# Reading a nanobody interface on the kinase RsbW

One tryptophan stands out on the target surface considered here: a broad aromatic side chain among acids, arginines and small nonpolar residues. The target is the serine/threonine-protein kinase RsbW from Micrococcaceae, and the binder is a nanobody. Nothing here was measured: the complexes are computer models, and every verdict on binding is calculated from them.

Target sequence: MTDPVVTRSRRGPATSQTVEALQDDLEALWDDACHVAERERMAFTLAVVEAASNVVDHAVPSSPAGVHLSVELTISPDRLTAEIYEINAEPARIDLEESRRMDTLADSGRGLALMRTLLDTVVYERRDGTNVWVLSRTRAPHR

Starting nanobody: DVQLQASGGGSVQAGGSLRLSCVASQNIVSRFVMGWYRQVPGSQRERVALIYDDKNFYAGSVEGRFTISRDNAKNSIYLQMNNLKPEDSAVYYCRAYYYRIYWGQGTQVTVSS

Predicted structure:
């Protein structure tokens, strides 16, 4: 019998209050997904929070409505996945290859080195007029 | 809840050194993601240093000058700050993460030229 797929979503203005609410959502998610290994939960949550904080800190509004943050979290039997949308934000360019070339764990304030340490997939792309972070971590076999 | 007590701030001349300490109320330092953040009034808190799974992460502005460490027996983390600059002046906060974020009370660091 496979574990069920668990999903959670959060949308709001790109503010620190929305990121705090997202942290509460993740805590509740782990109460419902108790079979995920402790280190995997912590790594995934830290990476999601870092990426959401990037939206708050760096996204440039493309309209008077302001930047909104939308997060879709998926826990499946074999992976943890987050999609983080920067809604009403200007296109942005992030050099993910530059972060790989760095020998230190220092970064320019976006947490890319940290996210790459915590995740298997870190992709930033523009999708249908919206900037999207695609983040995932493969789950370890049952522990 | 986890309680964190930061200390070791103070006033120092540029080029000087300080060591910050953060003691946790529970035996958590080996299990939590621990770190230091700083804030100047009117600005957002910025990450200074983090310890995760025996790896240390630093802001570029402090790389090579600051060192984060942990002592599990004392349930503490430290931030050794060398070659301090006036722009390092801020309130420094320790932070712990285990499913949620916990913040300590700040400790003021003032670096005069």

Residues are numbered sequentially along each chain, not by an antibody scheme. The tryptophan is the target's Trp30, and the binder's Tyr99 packs against it. Nearby, binder Arg100 pairs with target Glu27, Arg31 with Glu38, Asp53 with Arg39, and Arg47 with Glu50. Binder Phe57 lies against a nonpolar patch around target Leu105 and Leu114.

Each variant below is compared with the reference, meaning the best design so far.

## Met in place of Phe57, Phe in place of Tyr97, His in place of Tyr98

In the reference, Phe57 packs on target Leu105, Ala113, Leu114 and Thr117. Tyr97 touches Thr45, while Tyr98 hydrogen-bonds to Glu38 and packs on it and Met42. Classify the variant with methionine, phenylalanine and histidine at these positions as affinity-enhancing, affinity-reducing or neutral.

Result: Neutral, by prediction; the reference stays. Met57 keeps only Leu105 and Leu114, and His98 keeps only Met42. Phe97 spreads over Met42, Thr45, Leu46 and Val49. Gains and losses probably offset each other.

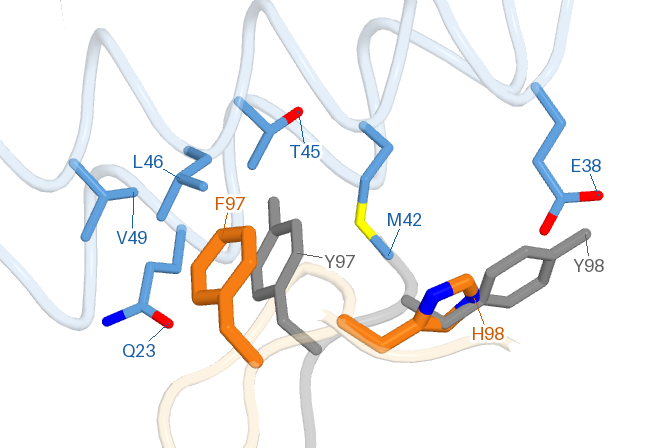
Phenylalanine in place of Tyr97 and histidine in place of Tyr98, near target Gln23, Glu38, Met42, Thr45, Leu46 and Val49 (old side chains gray, new ones orange, target blue). Only one of the repeated predictions is pictured each time, with dashes for its possible hydrogen bonds; only those that persist from model to model count as bonds in the text.

## Glu in place of Asp53, Ile in place of Asn56, Phe in place of Tyr99

Asp53 forms a salt bridge with target Arg39, Asn56 only grazes Leu105, and Tyr99 packs on Trp30 and Arg41. Is the variant with glutamate, isoleucine and phenylalanine here a gain, a loss or neutral for binding?

Result: Neutral, as modelled; the reference is unchanged. Glu53 keeps the salt bridge, Ile56 finds no lasting contact, and Phe99 adds Met42 to its partners. The likely reason is that the main interactions survive in similar form.

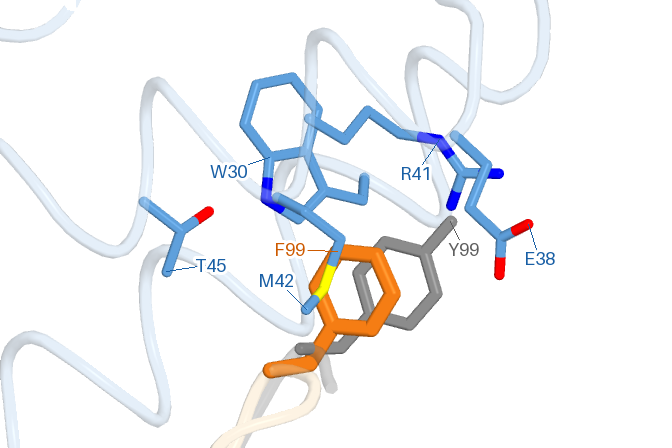
Phenylalanine in place of Tyr99, with target Trp30, Glu38, Arg41, Met42 and Thr45.

## Asn in place of Phe57

Phe57 again starts on Leu105, Ala113, Leu114 and Thr117, and this time it changes alone. Briefly: asparagine in place of Phe57, and binding?

Result: Predicted to impair it; the reference stays. The model does not place the variant reliably enough to read its new contacts. Asparagine is smaller and polar, so it probably cannot replace the ring's nonpolar contact.

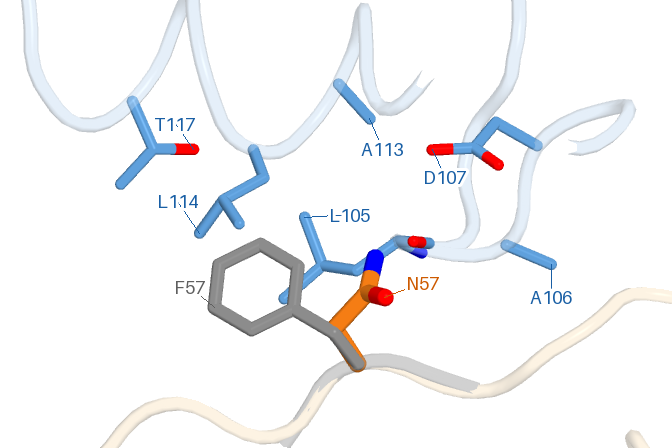
Asparagine in place of Phe57, laid onto the earlier design's pose, with target Leu105, Ala106, Asp107, Ala113, Leu114 and Thr117.

## Arg in place of Tyr97

Tyr97 packs on target Thr45, with Leu46 and Val49 close by. If the reference acquires arginine in place of Tyr97, which way would binding move?

Result: Downward, most likely, on the computed ranking; the reference holds. No trustworthy placement emerges, so the new contacts are unknown. A positive charge plausibly suits this largely nonpolar neighborhood poorly.

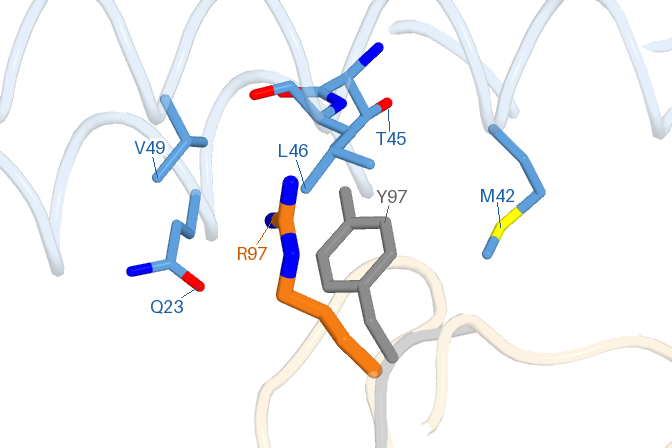
Arginine in place of Tyr97, with target Gln23, Met42, Thr45, Leu46 and Val49.

## Gly in place of Arg31, Ser in place of Tyr52, Ser in place of Asp53

Arg31 pairs with target Glu38, Tyr52 packs on Leu118, and Asp53 pairs with Arg39. With glycine at 31 and serine at 52 and 53, is the variant a tighter or a looser binder than the reference?

Result: Looser, by prediction; the reference remains. The modelled pose is too uncertain to show what replaces the old contacts. The substitutions remove two charged groups and an aromatic ring, a probable cause, though their shares cannot be separated.

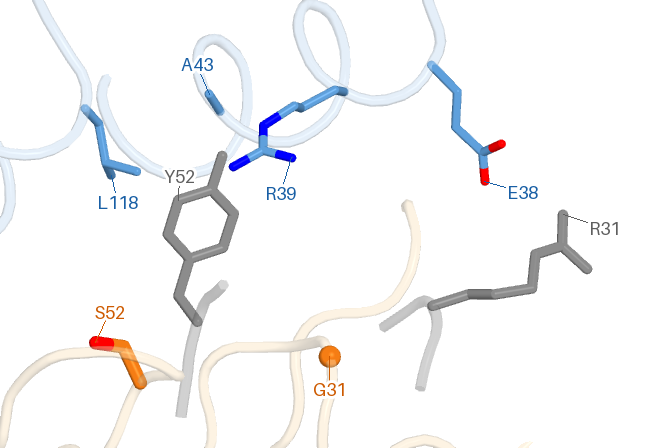
Serine in place of Tyr52 and glycine in place of Arg31, with target Glu38, Arg39, Ala43 and Leu118.

## Glu in place of Asp53, Phe in place of Tyr97, Thr in place of Ile101

Asp53 pairs with target Arg39, Tyr97 packs on Thr45, and Ile101 packs on Gln23. Classify the variant with glutamate, phenylalanine and threonine here as affinity-enhancing, affinity-reducing or neutral.

Result: Affinity-enhancing, by a large predicted margin. The new reference carries Glu53, Phe97 and Thr101. Glu53 keeps its salt bridge, Phe97 packs on Met42, Thr45 and Leu46, and Thr101 hydrogen-bonds to Gln23 through both backbone and side chain. Added nonpolar and polar contacts may both help, but no single substitution can claim the gain.

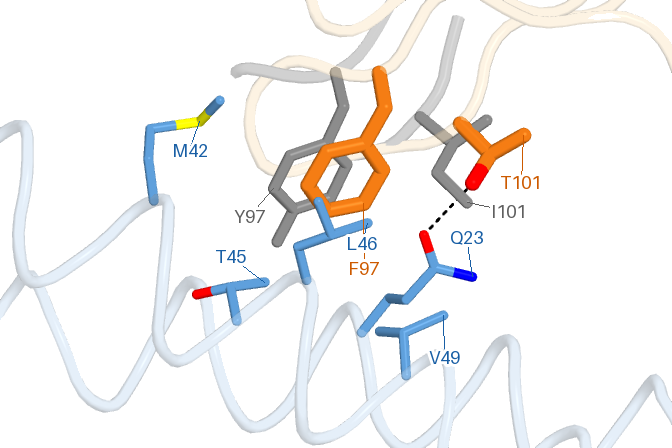
Phenylalanine in place of Tyr97 and threonine in place of Ile101, with target Gln23, Met42, Thr45, Leu46 and Val49.

## Phe in place of Tyr52, Tyr in place of Phe57, Pro in place of Arg95

Tyr52 now packs on target Leu46, Thr117 and Leu118; Phe57 on Ala113, Leu114 and Thr117. Arg95 pairs with Glu50. Label the variant with phenylalanine, tyrosine and proline here as gain, loss or neutral.

Result: Loss, and a large one in the predictions; the reference stays. The whole pose shifts. Phe52 meets Arg39, Ala43 and Leu118, Tyr57 keeps only Ala113, and Pro95 touches nothing steadily. Phe97 also leaves Met42 and Thr45. Uncharged proline cannot keep the salt bridge, which may contribute, but the three effects are entangled.

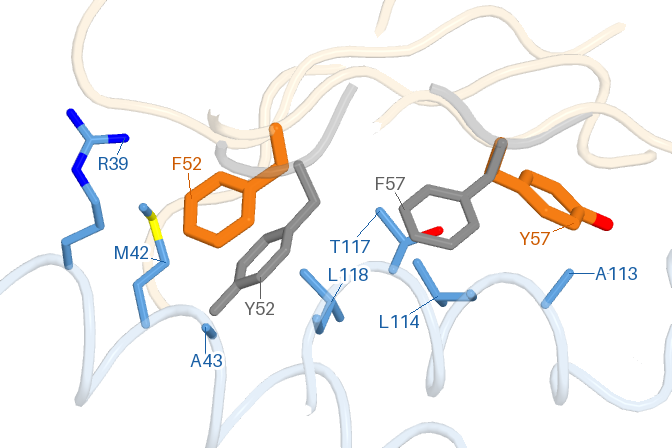
Phenylalanine in place of Tyr52 and tyrosine in place of Phe57, with the old binder laid onto the new pose and target Arg39, Met42, Ala43, Ala113, Leu114, Thr117 and Leu118.

## His in place of Tyr52

Tyr52 packs on target Leu46, Thr117 and Leu118. Briefly: histidine in place of Tyr52, and binding?

Result: Impairs it badly, according to the model; the reference stands. His52 makes only light contact with Met42 and Leu118, and binder Tyr99 loses Trp30. The smaller, more polar ring is probably a weaker partner for these nonpolar surfaces.

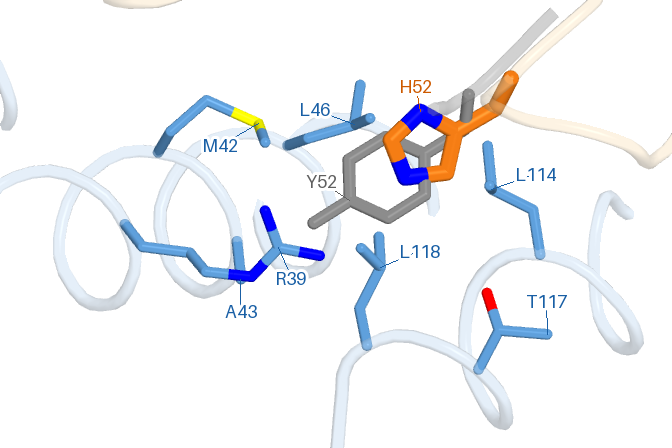
Histidine in place of Tyr52, with target Arg39, Met42, Ala43, Leu46, Leu114, Thr117 and Leu118.

## Ile in place of Phe57, Phe in place of Tyr58, Trp in place of Tyr98

Phe57 packs on target Ala113, Leu114 and Thr117. Tyr58 has no steady contact, and Tyr98 hydrogen-bonds to Glu38 while packing on Met42. If the reference acquires isoleucine, phenylalanine and tryptophan here, which way would binding move?

Result: Downward, most likely, in the computed ranking; the reference is kept. Ile57 holds the same three residues and adds Leu105, Phe58 grazes Leu105, and Trp98 packs on Glu38 and Met42 without the hydrogen bond. These contacts do not clearly explain the decline.

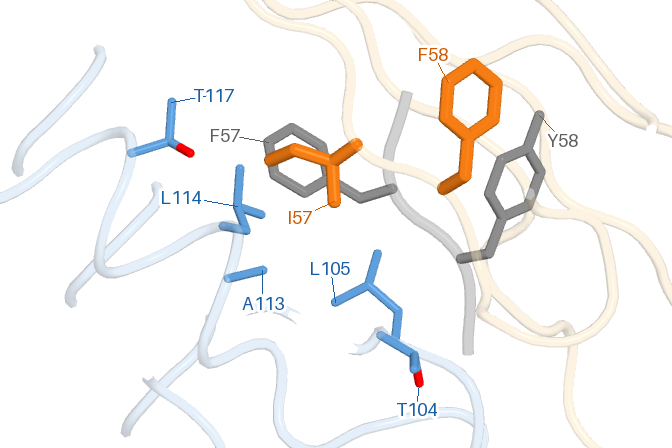
Isoleucine in place of Phe57 and phenylalanine in place of Tyr58, with target Thr104, Leu105, Ala113, Leu114 and Thr117.

## Tyr in place of Arg100

Arg100 forms salt bridges with target Asp24 and Glu27. With tyrosine in place of Arg100, is the variant a tighter or a looser binder than the reference?

Result: Much looser, by prediction; the reference stays. Tyr100 still packs on Glu27 and hydrogen-bonds to it, but loses Asp24. Neutral tyrosine cannot supply the positive charge that two acids favor, which is the likely reason.

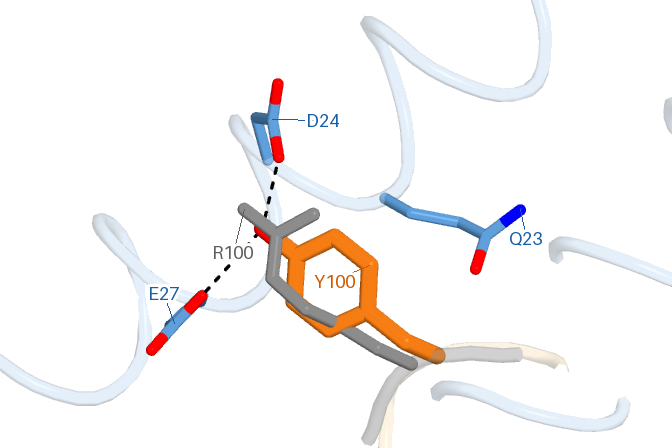
Tyrosine in place of Arg100, with target Gln23, Asp24 and Glu27.

## Lys in place of Tyr98

Tyr98 hydrogen-bonds to target Glu38 and packs on Met42. Classify the variant with lysine in place of Tyr98 as affinity-enhancing, affinity-reducing or neutral.

Result: Affinity-enhancing, as predicted, so Lys98 joins Glu53, Phe97 and Thr101 in the reference. Lys98 forms a salt bridge with Glu38 and packs on it and Met42. Opposite charges probably account for the gain, even though Arg95 loses its salt bridge with Glu50 in this model.

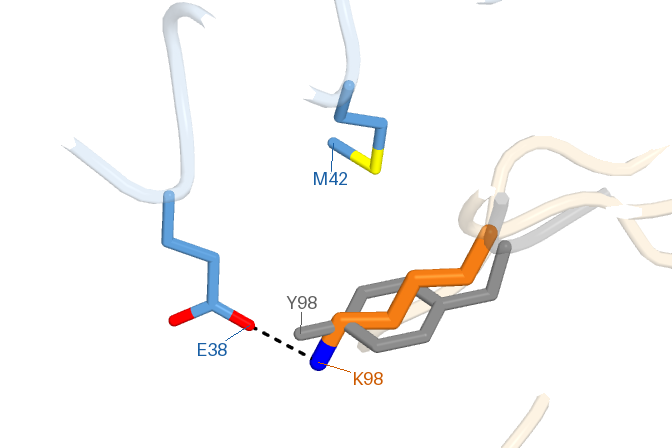
Lysine in place of Tyr98, with target Glu38 and Met42.

## Phe in place of Leu50, Gly in place of Phe57, Asn in place of Phe97

Leu50 packs on target Leu114; Phe57 on Leu105, Ala113, Leu114 and Thr117; Phe97 on Thr45 and Leu46. Label the variant with phenylalanine, glycine and asparagine here as gain, loss or neutral.

Result: Loss, predicted to be large; the reference remains. Phe50 reaches Ala113, Leu114 and Thr117, but Gly57 touches nothing steadily and Asn97 keeps only Leu46. The larger residue at 50 apparently fails to make up for two missing aromatic rings.

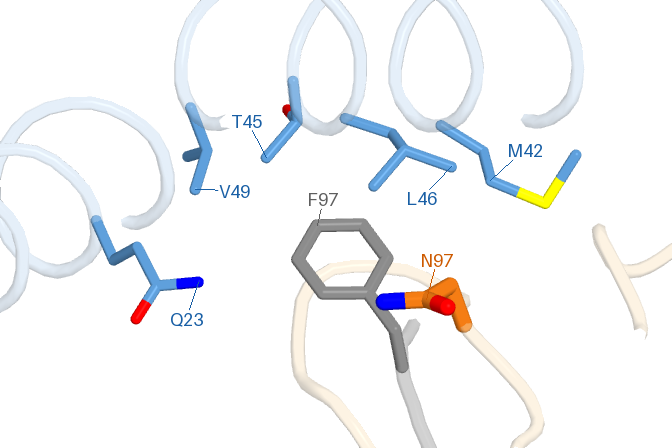
Asparagine in place of Phe97, with target Gln23, Met42, Thr45, Leu46 and Val49.

## Phe in place of Leu50, Glu in place of Tyr58, Lys in place of Tyr99

Leu50 packs on target Leu114, Tyr58 lightly touches Leu105, Ala106 and Asp107, and Tyr99 packs on Arg41 and Met42. Briefly: phenylalanine, glutamate and lysine at these positions, and binding?

Result: Impairs it severely, by prediction; the reference is retained. The new arrangement cannot be modelled with confidence. One plausible cause is like charges meeting: Glu58 near Asp107, and Lys99 near Arg41.

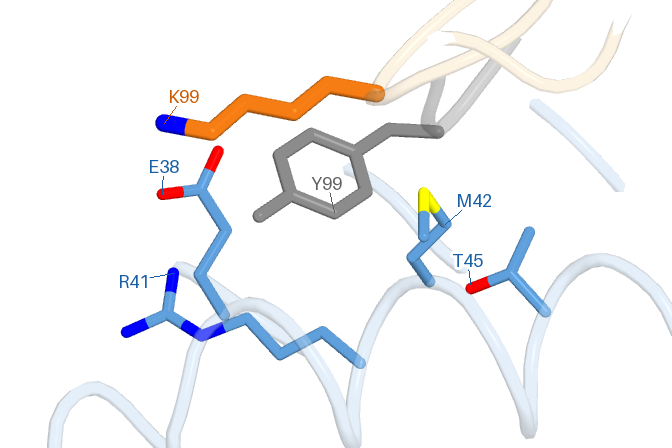
Lysine in place of Tyr99, with target Glu38, Arg41, Met42 and Thr45.

## Asp in place of Tyr52, Phe in place of Tyr58, Trp in place of Tyr99

Tyr52 packs on target Thr117 and Leu118, Tyr58 makes light contacts around Leu105, and Tyr99 packs on Arg41 and Met42. If the reference acquires aspartate, phenylalanine and tryptophan here, which way would binding move?

Result: Steeply downward, most likely, in the computed comparison; the reference holds. Asp52 pairs with Arg39 but gives up Thr117 and Leu118. Phe58 grazes Leu105, and Trp99 covers Trp30, Glu38, Arg41 and Met42. Small, charged aspartate probably cannot replace the lost nonpolar contact, though the changes are not separated.

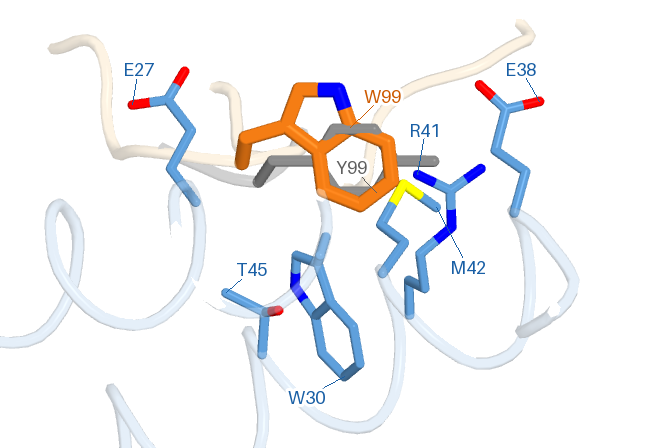
Tryptophan in place of Tyr99, with target Glu27, Trp30, Glu38, Arg41, Met42 and Thr45.

## Phe in place of Tyr99

Tyr99 packs on target Arg41 and Met42. With phenylalanine in place of Tyr99 alone, is the variant a tighter or a looser binder than the reference?

Result: Neither; predicted affinity matches the reference, which stays. Phe99 keeps both contacts and adds Glu38. The hydroxyl group seems dispensable, while the aromatic ring is preserved.

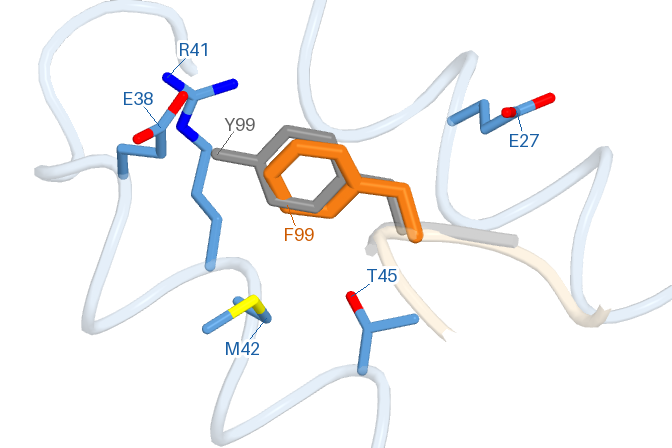
Phenylalanine in place of Tyr99, with target Glu27, Glu38, Arg41, Met42 and Thr45.

## Leu in place of Phe32, Leu in place of Val33, Phe in place of Tyr99

Phe32 has no steady contact, Val33 packs on target Met42 and Leu46, and Tyr99 packs on Arg41 and Met42. Classify the variant with leucine at 32 and 33 and phenylalanine at 99 as affinity-enhancing, affinity-reducing or neutral.

Result: Affinity-enhancing, by prediction; all three substitutions enter the reference. Leu32 packs on Met42, Leu33 on Leu46 and Leu114, and Phe99 on Trp30, Glu38, Arg41 and Met42. Because Phe99 alone is neutral, the gain probably depends on one or both leucines, perhaps in combination with it.

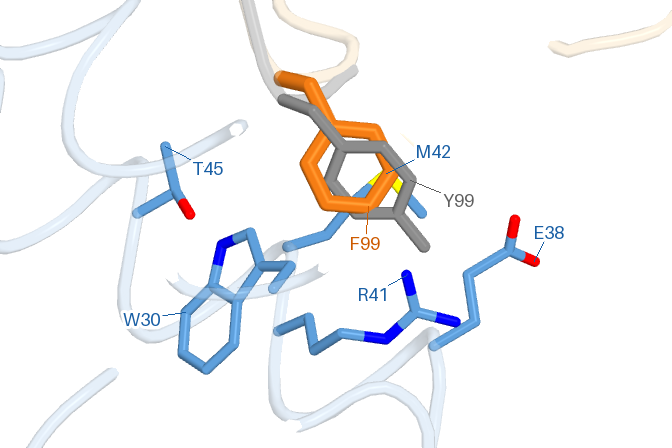
Phenylalanine in place of Tyr99, with target Trp30, Glu38, Arg41, Met42 and Thr45.

## The overall best design

This last variant is the overall best, predicted to bind far better than the starting nanobody. It carries Leu32, Leu33, Glu53, Phe97, Lys98, Phe99 and Thr101.

Final nanobody: DVQLQASGGGSVQAGGSLRLSCVASQNIVSRLLMGWYRQVPGSQRERVALIYEDKNFYAGSVEGRFTISRDNAKNSIYLQMNNLKPEDSAVYYCRAFKFRTYWGQGTQVTVSS

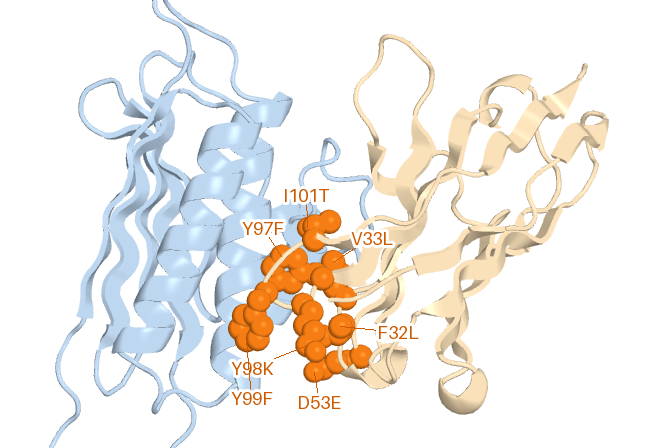
The whole final complex, with the target pale blue, the binder pale orange, and side chains that differ from the start as orange spheres.

## What this target wants from a binder

The predictions favor aromatic residues at three binder positions. Phe57 serves the patch around target Leu105, Ala113 and Leu114; asparagine alone is worse there, and no replacement improves the design. Tyr52 suits Leu114, Thr117 and Leu118; histidine alone is far worse. At 99, tyrosine and phenylalanine perform alike beside Trp30, Arg41 and Met42.

Position 97 favors a nonpolar ring against Thr45, Leu46 and Val49. Arginine alone is worse there, while the benefit of phenylalanine comes only within a group. Leucines at 32 and 33 look useful near Met42, Leu46 and Leu114, with their shares unresolved.

Charge matters where the target offers its opposite. Arg100 answers Asp24 and Glu27, and losing it alone is costly. Lys98 improves the prediction opposite Glu38, although it is not among the main contacts of the final model. An acid at 53 suits Arg39, and Arg47 pairs with Glu50. Arg95 can do the same, but its salt bridge comes and goes between models.

The predictions advise against small or polar replacements at 52 and 57, positive charge at 97, and loss of positive charge at 100. Lysine at 99, near Arg41, also looks unwise, though it was tried only alongside other changes.